The target is a GNAT family acetyltransferase from Actinomyces.

Target sequence: MTFLRTAVASDLAALNEICVRTAAYGRDITPQMSRPELVGAVYADPYLLHDPASCFVLASGSGDEAEAGAGQGRGRALGYVVGTLDTLAFRQWFTGEYAPARLEELGLAAAGEDPESLTPTDRSYLRLLRAPAPEPAPWLGRYPAHLHIDLLEPVRRQGWGRRLVEAWIDHARERGAAGLHLGVGADNTGAIAFYEAIGLQRIGQDDGGVTMARSLRQE

Starting minibinder sequence: MYRIPAGFLPDELWSKLREDGSPEVYREVFEEFRRRFRERFPDADLSDEELFELFLSVVGYRLFRR

Modelled complex:
């Protein structure tokens, strides 16, 4: 039985697993990495550490676990939506506190001492972890929140992606967020279509992809 | 830091790297990135090693960003 619940700290390992297994346009990126934990270090771990209340999972378990699961971490996570209600604050925390500590935990704090075993894909993710916060985009005040979502194959194309994003939107609205944005690879036409169906619009494009956004103000 | 414009590399090369992340394909795509970079920014003061680091940042942003 599949059900939606708020993420808890004990979900961290499952979120990392999902993150890695979906990183190659829905496929597992592990074959090209010696340190696949770098994927979650960038795109899963910081969200759960920074604001677990803004993180939701799809869990699989018994009917008893589903009924009892709200706020308790019941069932194994097979998908997630993670995010933040305040991207500027998140980025300042990420670069000032989270990333330096995480790099030290990984044994990668000194860039000149990177192991020769790191693959180019490892290095690409490591550069994302080391990157300084970008200059805030002019639209960031209109769309301060952001999210991203990943589902393992068994829970795809069954409406769960929409339900996760809608639950996240409801959460963000209750907390007063003015809008949300996210990035999608320009080649990822399936994801673009999915987000358009949810009501996001394309507001920009650069070499990193398409920025999609939506107001969360009541209409 | 240098801003790499949209469409700097052909979509064919990005697709190749997405499908096969081997060091050999990374090197092949980097060789074309380097050639275009040197043409576009002839006065840039970057070593090949520094340019490879820039390339890896572009790859991360283009292929692995969520």
């Amino acid at each position: 039985m599949t059900f939606l619940r708020t993420a808890v700290a004990s979900d961290l390992a499952a979120l990392n697993e999902i993150c890695v297994r979906t990183a190659a346009y829905g496929r597992d990126i592990t074959p090209q990495m010696s340190r696949p934990e770098l994927v979650g270090a960038v795109y899963a771990d910081p969200y759960l550490l920074h604001d677990p209340a803004s993180c939701f999972v799809l869990a699989s378990g018994s009917g008893d676990e589903a009924e009892a699961g709200a706020g308790q971490g019941r069932g194994r996570a097979l998908g997630y939506v993670v995010g933040t209600l305040d991207t500027l604050a998140f980025r300042q925390w990420f670069t000032g506190e989270y990333a330096p500590a995480r790099l030290e935990e990984l044994g990668l704090a000194a860039a000149g001492e990177d192991p020769e075993s790191l693959t180019p894909t490892d290095r690409s993710y490591l550069r994302l972890l080391r990157a300084p916060a970008p200059e805030p985009a002019p639209w960031l005040g209109r769309y301060p929140a952001h999210l991203h979502i990943d589902l393992l194959e068994p829970v795809r194309r069954q409406g769960w992606g929409r339900r996760l994003v809608e639950a996240w939107i409801d959460h963000a609205r209750e907390r007063g967020a003015a809008g949300l944005h996210l990035g999608v690879g320009a080649d990822n036409t399936g994801a673009i279509a999915f987000y358009e169906a949810i009501g996001l619009q394309r507001i920009g494009q650069d070499d990193g992809g398409v920025t999609m956004a939506r107001s969360l103000r009541q209409e | 830091m240098y801003r790499i414009p949209a469409g700097f590399l052909p979509d064919e090369l990005w697709s190749k790297l997405r499908e096969d992340g081997s060091p050999e394909v990374y090197r092949e795509v980097f060789e074309e990135f380097r050639r275009r970079f040197r043409e576009r920014f002839p006065d840039a003061d970057l070593s090949d090693e520094e340019l490879f680091e820039l390339f890896l940042s572009v790859v991360g942003y283009r292929l692995f960003r969520r």

Nothing here is measured in the lab: the structures and binding effects are all computational predictions.

## Design 1: G21F

Q: Is G21F harmful or helpful to the complex with the target?

A: Helpful, by prediction. Gly21, in a binder loop, only grazes the target's Gln32 and Thr121. Phenylalanine adds a ring that rests against the target's Ala24, Tyr25, Ile29 and Gln32, probably burying surface that glycine leaves open.

Elsewhere, the binder's Gly7 and Arg18 gain backbone hydrogen bonds to the target's Asp207 and Arg27, respectively, and binder Tyr26 settles against target Thr121. This design becomes the parent sequence.

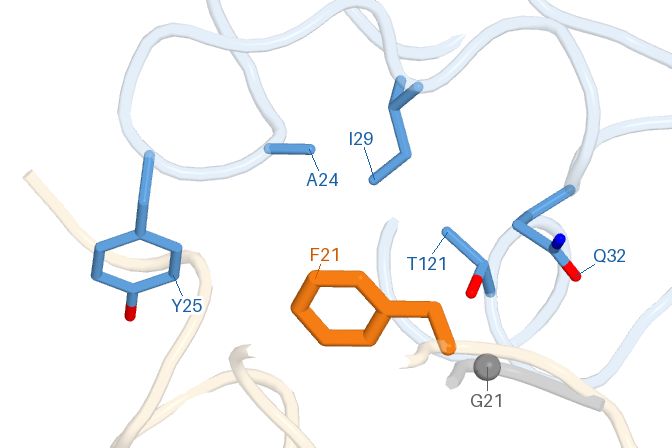
G21F, with the old side chain in gray, the new one in orange, and target residues Ala24, Tyr25, Ile29, Gln32 and Thr121 in blue. Here and below, any dashes link polar atoms that lie close in one sampled model; some don't hold up in repeat predictions, and the text doesn't count them.

## Design 2: F52Y and R66K

Q: Does the binder bind the target better with F52Y and R66K?

A: Yes, it is predicted to bind better. In the binder's third helix, Tyr52 leans on target Arg123 just as phenylalanine does. At the binder's C-terminus, Lys66 keeps arginine's salt bridge to target Asp150, its packing against target Tyr43 and His148, and its backbone hydrogen bond to that tyrosine.

The bond from binder Gly7 to target Asp207 disappears. These contacts don't explain the gain, and neither substitution can take the credit alone. Both join the parent sequence.

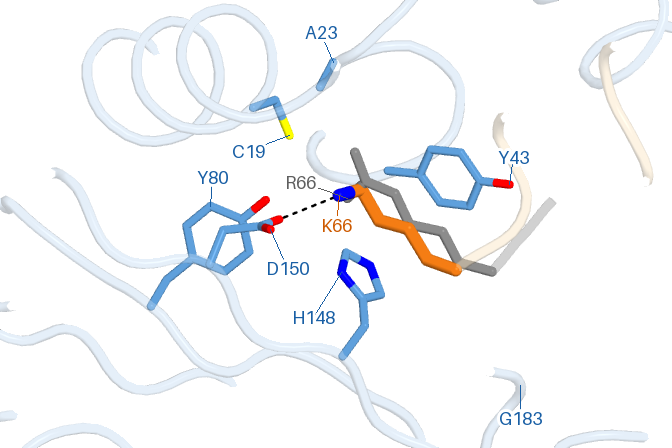
R66K among target residues including Tyr43, His148 and Asp150.

## Design 3: F21R

Q: What's the binding verdict on F21R?

A: Unfavorable, with much weaker predicted binding. The binder's Arg21 still lies against target Tyr25 and Gln32, and adds a hydrogen bond to the latter, but it gives up target Ala24 and Ile29. Binder Arg18 also loses its backbone hydrogen bond to target Arg27. A flexible, charged side chain seems a poor replacement for a ring on this largely nonpolar patch, and Phe21 stays.

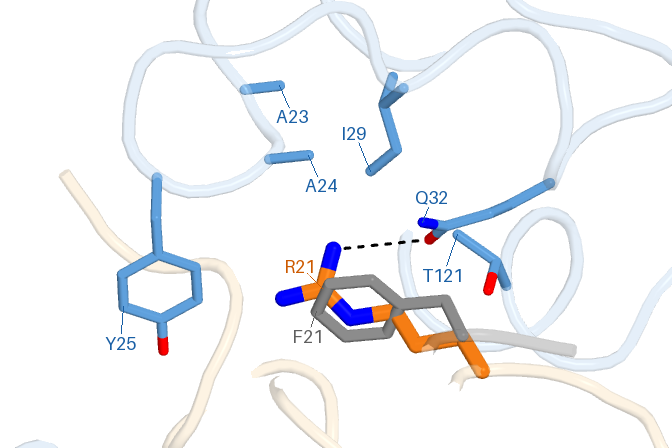
F21R beside target residues including Ala24, Tyr25, Ile29 and Gln32.

## Design 4: L56V

Q: Does L56V help or harm the complex?

A: Neither; the computed effect is roughly neutral. Leu56, in the binder's third helix, nestles against target Pro120 and Arg123. The shorter valine loses that packing but keeps the backbone hydrogen bond to target Ser124. A backbone hydrogen bond between binder Glu53 and target Arg127 also goes. Leucine's extra reach apparently matters little, but with nothing gained, the parent sequence keeps it.

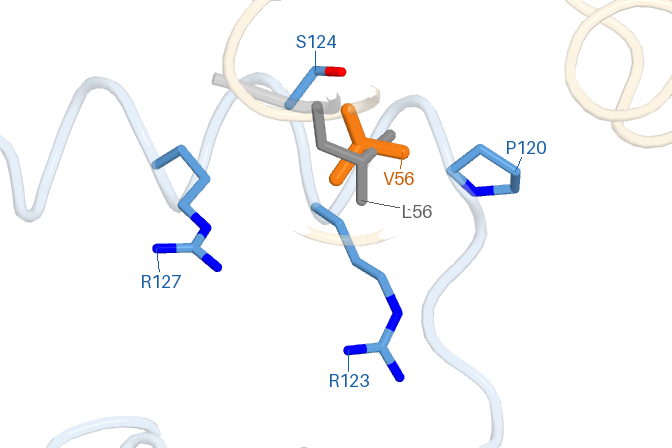
L56V with target residues Pro120, Arg123, Ser124 and Arg127.

## Design 5: E53F

Q: Is binding better with E53F?

A: No, it is predicted to be worse. Glu53, also in the binder's third helix, makes a salt bridge and a backbone hydrogen bond with target Arg127. Phenylalanine lies against that arginine but makes neither bond. Packing alone probably cannot replace a negative charge beside this positively charged stretch of target helix, so the substitution is dropped.

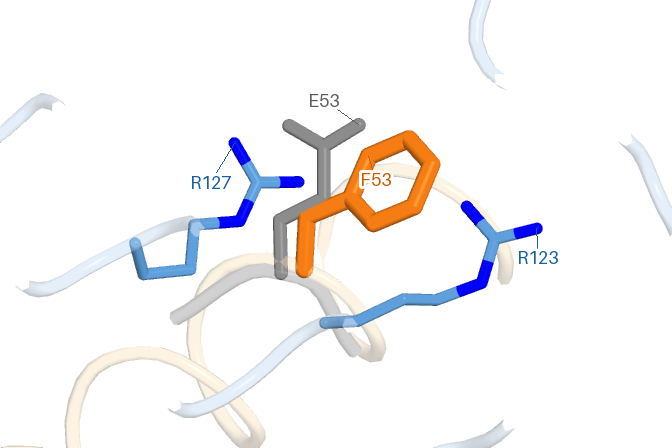
E53F next to target residues Arg123 and Arg127.

## Design 6: S22D

Q: What's the verdict on S22D?

A: Strongly unfavorable for predicted binding. Ser22 follows Phe21 in the binder's loop and makes a backbone hydrogen bond to target Gln32. With aspartate there, the binder cannot be placed reliably on the target, so there are no new contacts to interpret. The added charge may disturb the loop or its approach to the target. The parent sequence keeps Ser22.

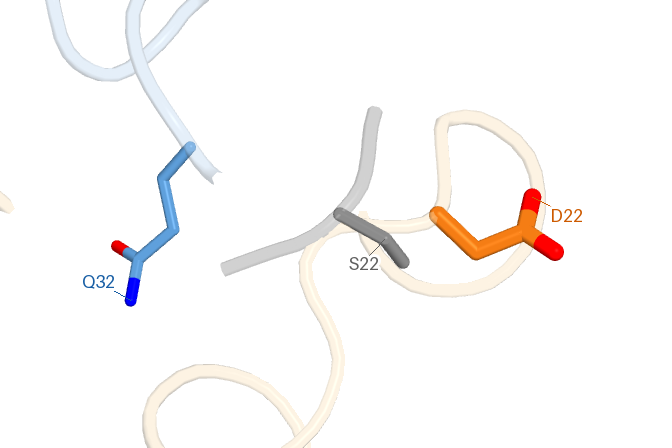
S22D with target residue Gln32.

## Design 7: L63G

Q: Is L63G harmful or helpful to the complex?

A: Very harmful, according to the prediction. Leu63, at the end of the binder's third helix, makes a backbone hydrogen bond to target Tyr25. Glycine could make such a bond in principle, yet this design finds no dependable binding position. Glycine tends to loosen helices, so one possibility is that it unsettles the helix end and the tail beyond. Leu63 is retained.

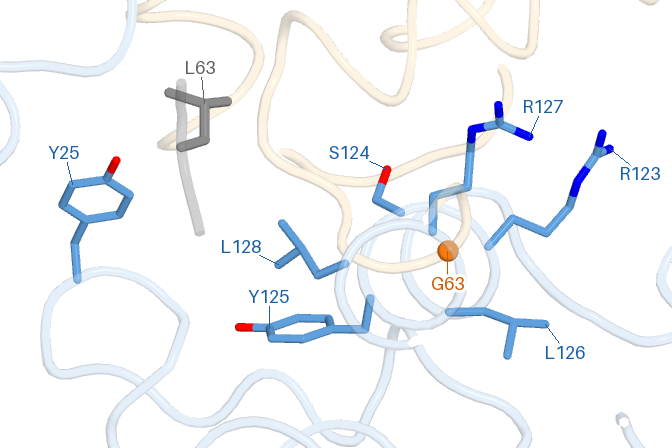
L63G laid onto the parent sequence's pose, with target Tyr25 and the stretch from Arg123 to Leu128.

## Design 8: F21P, E53D, Y61R and K66R

Q: Does the binder do better with F21P, E53D, Y61R and K66R together?

A: No, modelled binding is worse. The binder's Pro21 holds on to target Gln32 but loses Ala24, Tyr25 and Ile29. In the binder's third helix, Tyr61 hydrogen-bonds to target Asp206 and sits against it and Gly208, whereas Arg61 keeps only the glycine contact. Binder Arg18, Tyr26 and Leu56 lose contacts too.

In return, binder Asp53 forms salt bridges with both target Arg123 and Arg127, and binder Ile4 pairs backbones with target Asp207. Binder Arg66 keeps the bridge to target Asp150 and reaches Cys19 and Ala23, while losing the backbone bond to Tyr43. Removing the Phe21 ring is a plausible cost, though it is not isolated here. The parent sequence is unchanged.

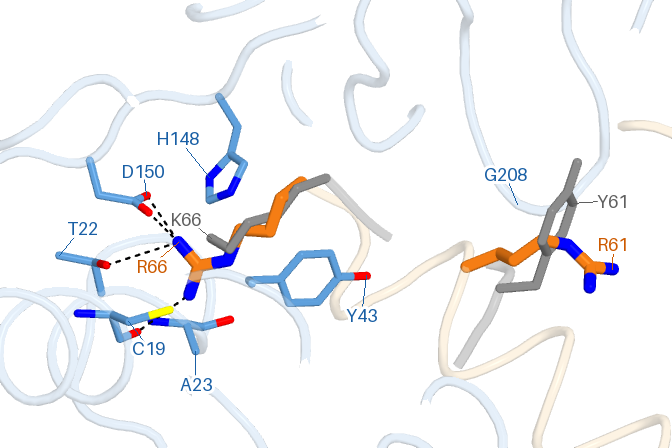
K66R and Y61R with target residues including Cys19, Tyr43, His148, Asp150 and Gly208.

## Design 9: Y61R and K66R

Q: What's the binding verdict on just Y61R and K66R?

A: Unfavorable: binding is expected to weaken. The binder's Arg61 trades tyrosine's contacts with target Asp206 and Gly208 for a salt bridge to Asp207. Binder Arg66 keeps lysine's contacts and adds hydrogen bonds to the target's Tyr80 and Cys19 backbone, while binder Ser57 loses its hydrogen bond to target Arg127.

Polar groups must shed water to pair up, which may be why the new bonds don't pay off. Either substitution could be responsible, and the pair is set aside.

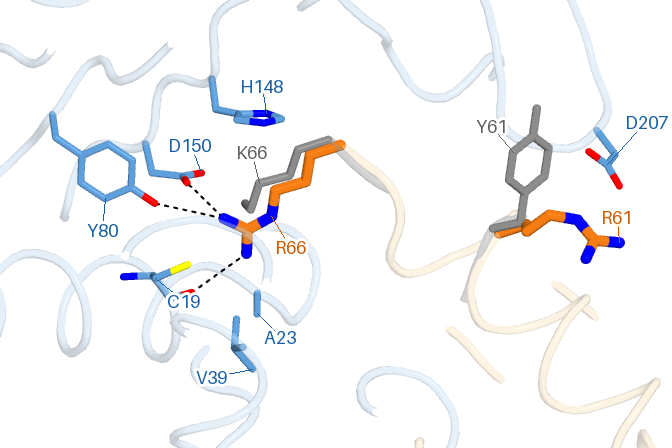
K66R and Y61R with target residues including Cys19, Tyr80, Asp150 and Asp207.

## Design 10: R18M and Y26F

Q: Do R18M and Y26F help or harm the complex?

A: They are predicted to harm it greatly. Arg18, in the binder's first helix, forms a salt bridge with target Asp187 and also contacts Tyr25 and Arg27. Tyr26, in the binder's second helix, covers target Pro120 and Thr121 and hydrogen-bonds to the threonine.

Methionine removes the charge, phenylalanine removes the hydroxyl, and no trustworthy complex emerges. At least one of these polar groups probably matters, but the pair cannot tell us which. Neither substitution is kept.

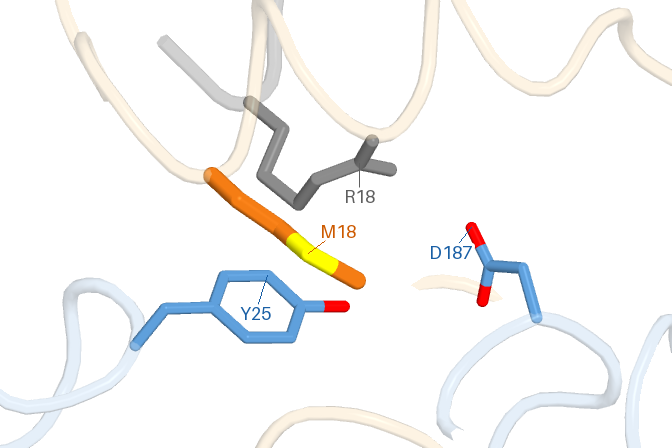
R18M with target residues Tyr25 and Asp187.

## Design 11: E53Y and L63T

Q: Does the binder hold the target better with E53Y and L63T?

A: No, the prediction is far worse, and the binder's placement is uncertain. Tyrosine removes the charge that binder Glu53 offers target Arg127. Threonine replaces binder Leu63, the backbone partner of target Tyr25, with a residue less suited to helices. Both could plausibly hurt, given E53F and L63G, but their shares are unknown. The parent sequence stands.

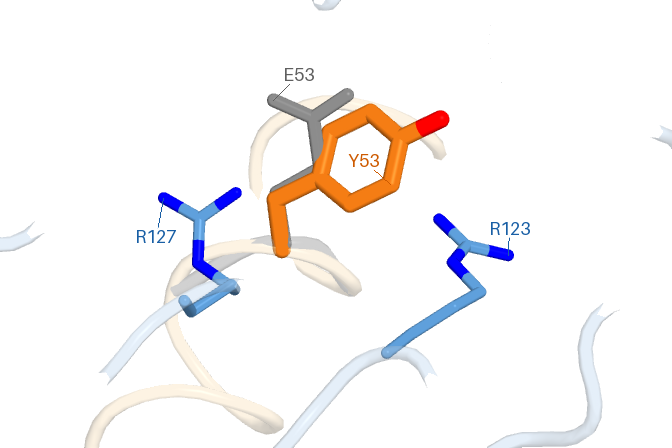
E53Y laid onto the parent sequence's pose, beside target Arg123 and Arg127.

## Design 12: S22D and G60V

Q: What's the verdict on S22D with G60V?

A: Unfavorable, with far weaker computed binding and no reliable arrangement of the two proteins. Gly60, in the binder's third helix, just brushes target Ser124 and Leu128, so valine might crowd them. However, S22D, at the loop contact with target Gln32, is already a large setback alone, so this design says little about G60V. Both are discarded.

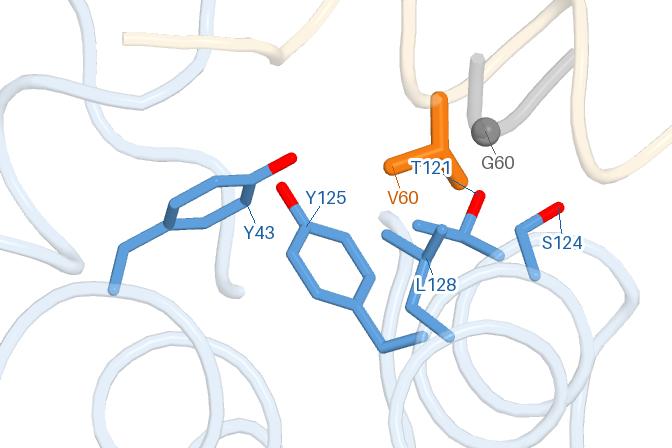
G60V with target residues Tyr43, Thr121, Ser124, Tyr125 and Leu128.

## Design 13: Y26V

Q: Is Y26V harmful or helpful?

A: Very harmful to the modelled complex. Valine lacks both the ring that binder Tyr26 lays over target Pro120 and Thr121 and a hydroxyl to bond with that threonine. The binder no longer docks convincingly, which suggests that the tyrosine is an anchor, although ring and hydroxyl are not tested separately here. Tyr26 stays.

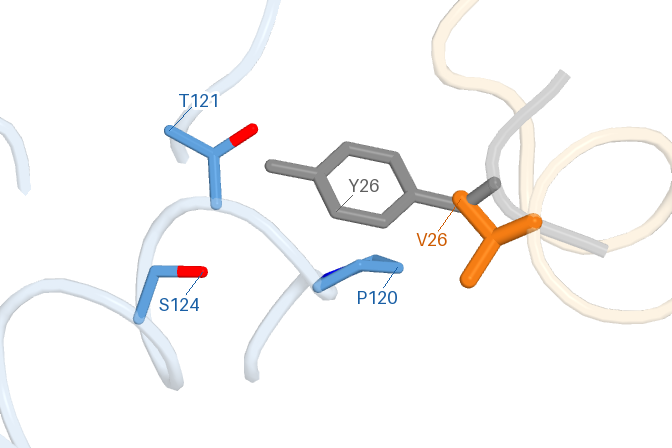
Y26V with target residues Pro120, Thr121 and Ser124.

## Design 14: Y61L and R65Q

Q: Is binding better with Y61L and R65Q?

A: No, it is expected to be much worse. Both binder positions meet the same target segment: Tyr61 hydrogen-bonds to the target's Asp206, and Arg65, in the tail, to the backbone of the target's Gly208. Leucine has no polar group and glutamine no charge, which may suit this acidic region poorly. The resulting structure is too uncertain to check that idea, and neither substitution is isolated or kept.

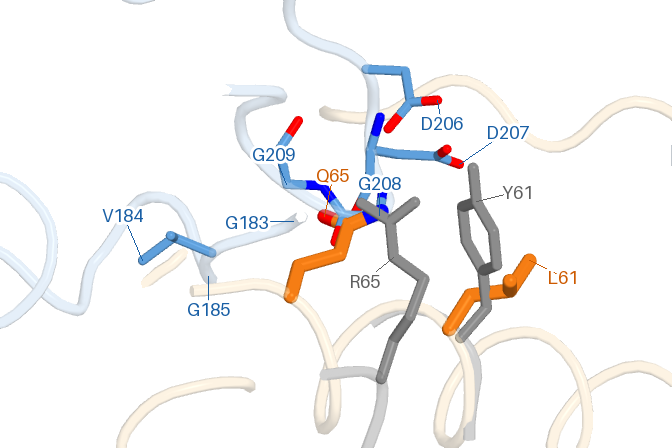
Y61L and R65Q laid onto the parent sequence's pose, near target residues including Asp206, Asp207 and Gly208.

## Design 15: E19D, E39A, E53D and Y61R

Q: What's the binding verdict on E19D, E39A, E53D and Y61R?

A: Favorable, with stronger predicted binding. The binder's Asp53 loses glutamate's backbone hydrogen bond to target Arg127, but packs against that residue and forms salt bridges with both it and Arg123. It also comes close to the like-charged target Asp114.

Binder position 19, in the first helix, only skims target Arg27 before and after, and position 39, in the second, has no lasting target contact. Binder Arg61 gives up tyrosine's hold on target Asp206 and scarcely reaches Leu128 and Gly208, while binder Ser57 loses its bond to target Arg127.

The added salt bridge is a tempting explanation, but E53D is never tested alone and also appears in the unfavorable Design 8. All four substitutions are carried forward.

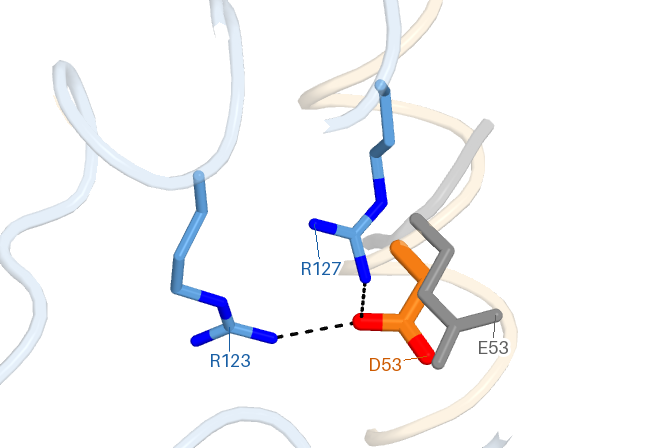
E53D with target residues Arg123 and Arg127.

## What the target wants

Design 15 is the best overall, with a confidently modelled interface and far better predicted binding than the start. It carries E19D, G21F, E39A, F52Y, E53D, Y61R and R66K.

Final sequence: MYRIPAGFLPDELWSKLRDDFSPEVYREVFEEFRRRFRARFPDADLSDEELYDLFLSVVGRRLFRK

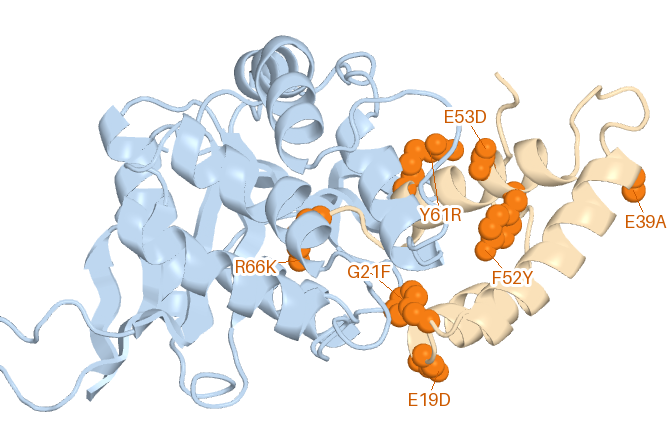
The whole final complex, with the target in pale blue, the binder in pale orange, and side chains that differ from the start as orange spheres.

The predictions most clearly favor two aromatic residues on the binder: Phe21 on the target patch around Ala24, Ile29 and Gln32, and Tyr26 on target Pro120 and Thr121. They also favor an acidic residue at binder position 53, facing target Arg123 and Arg127. Nearby, binder Tyr52 and Leu56 add packing, though valine serves about as well at 56.

Other binder preferences rest on modelled contacts and combined substitutions. Positive side chains meet the target's aspartates: Arg18 pairs with target Asp187, Arg65 with target Asp206, and Lys66 with target Asp150. Binder Phe64, never varied, sets its ring against target Ile29, Thr121, Ser124 and Tyr125. The best choice at binder position 61 remains unsettled.

The predictions argue against glycine or arginine at binder position 21, aspartate in place of Ser22, valine at 26, phenylalanine at 53, and glycine in place of Leu63. They also disfavor the pairs R18M with Y26F, E53Y with L63T, Y61L with R65Q, and Y61R with K66R.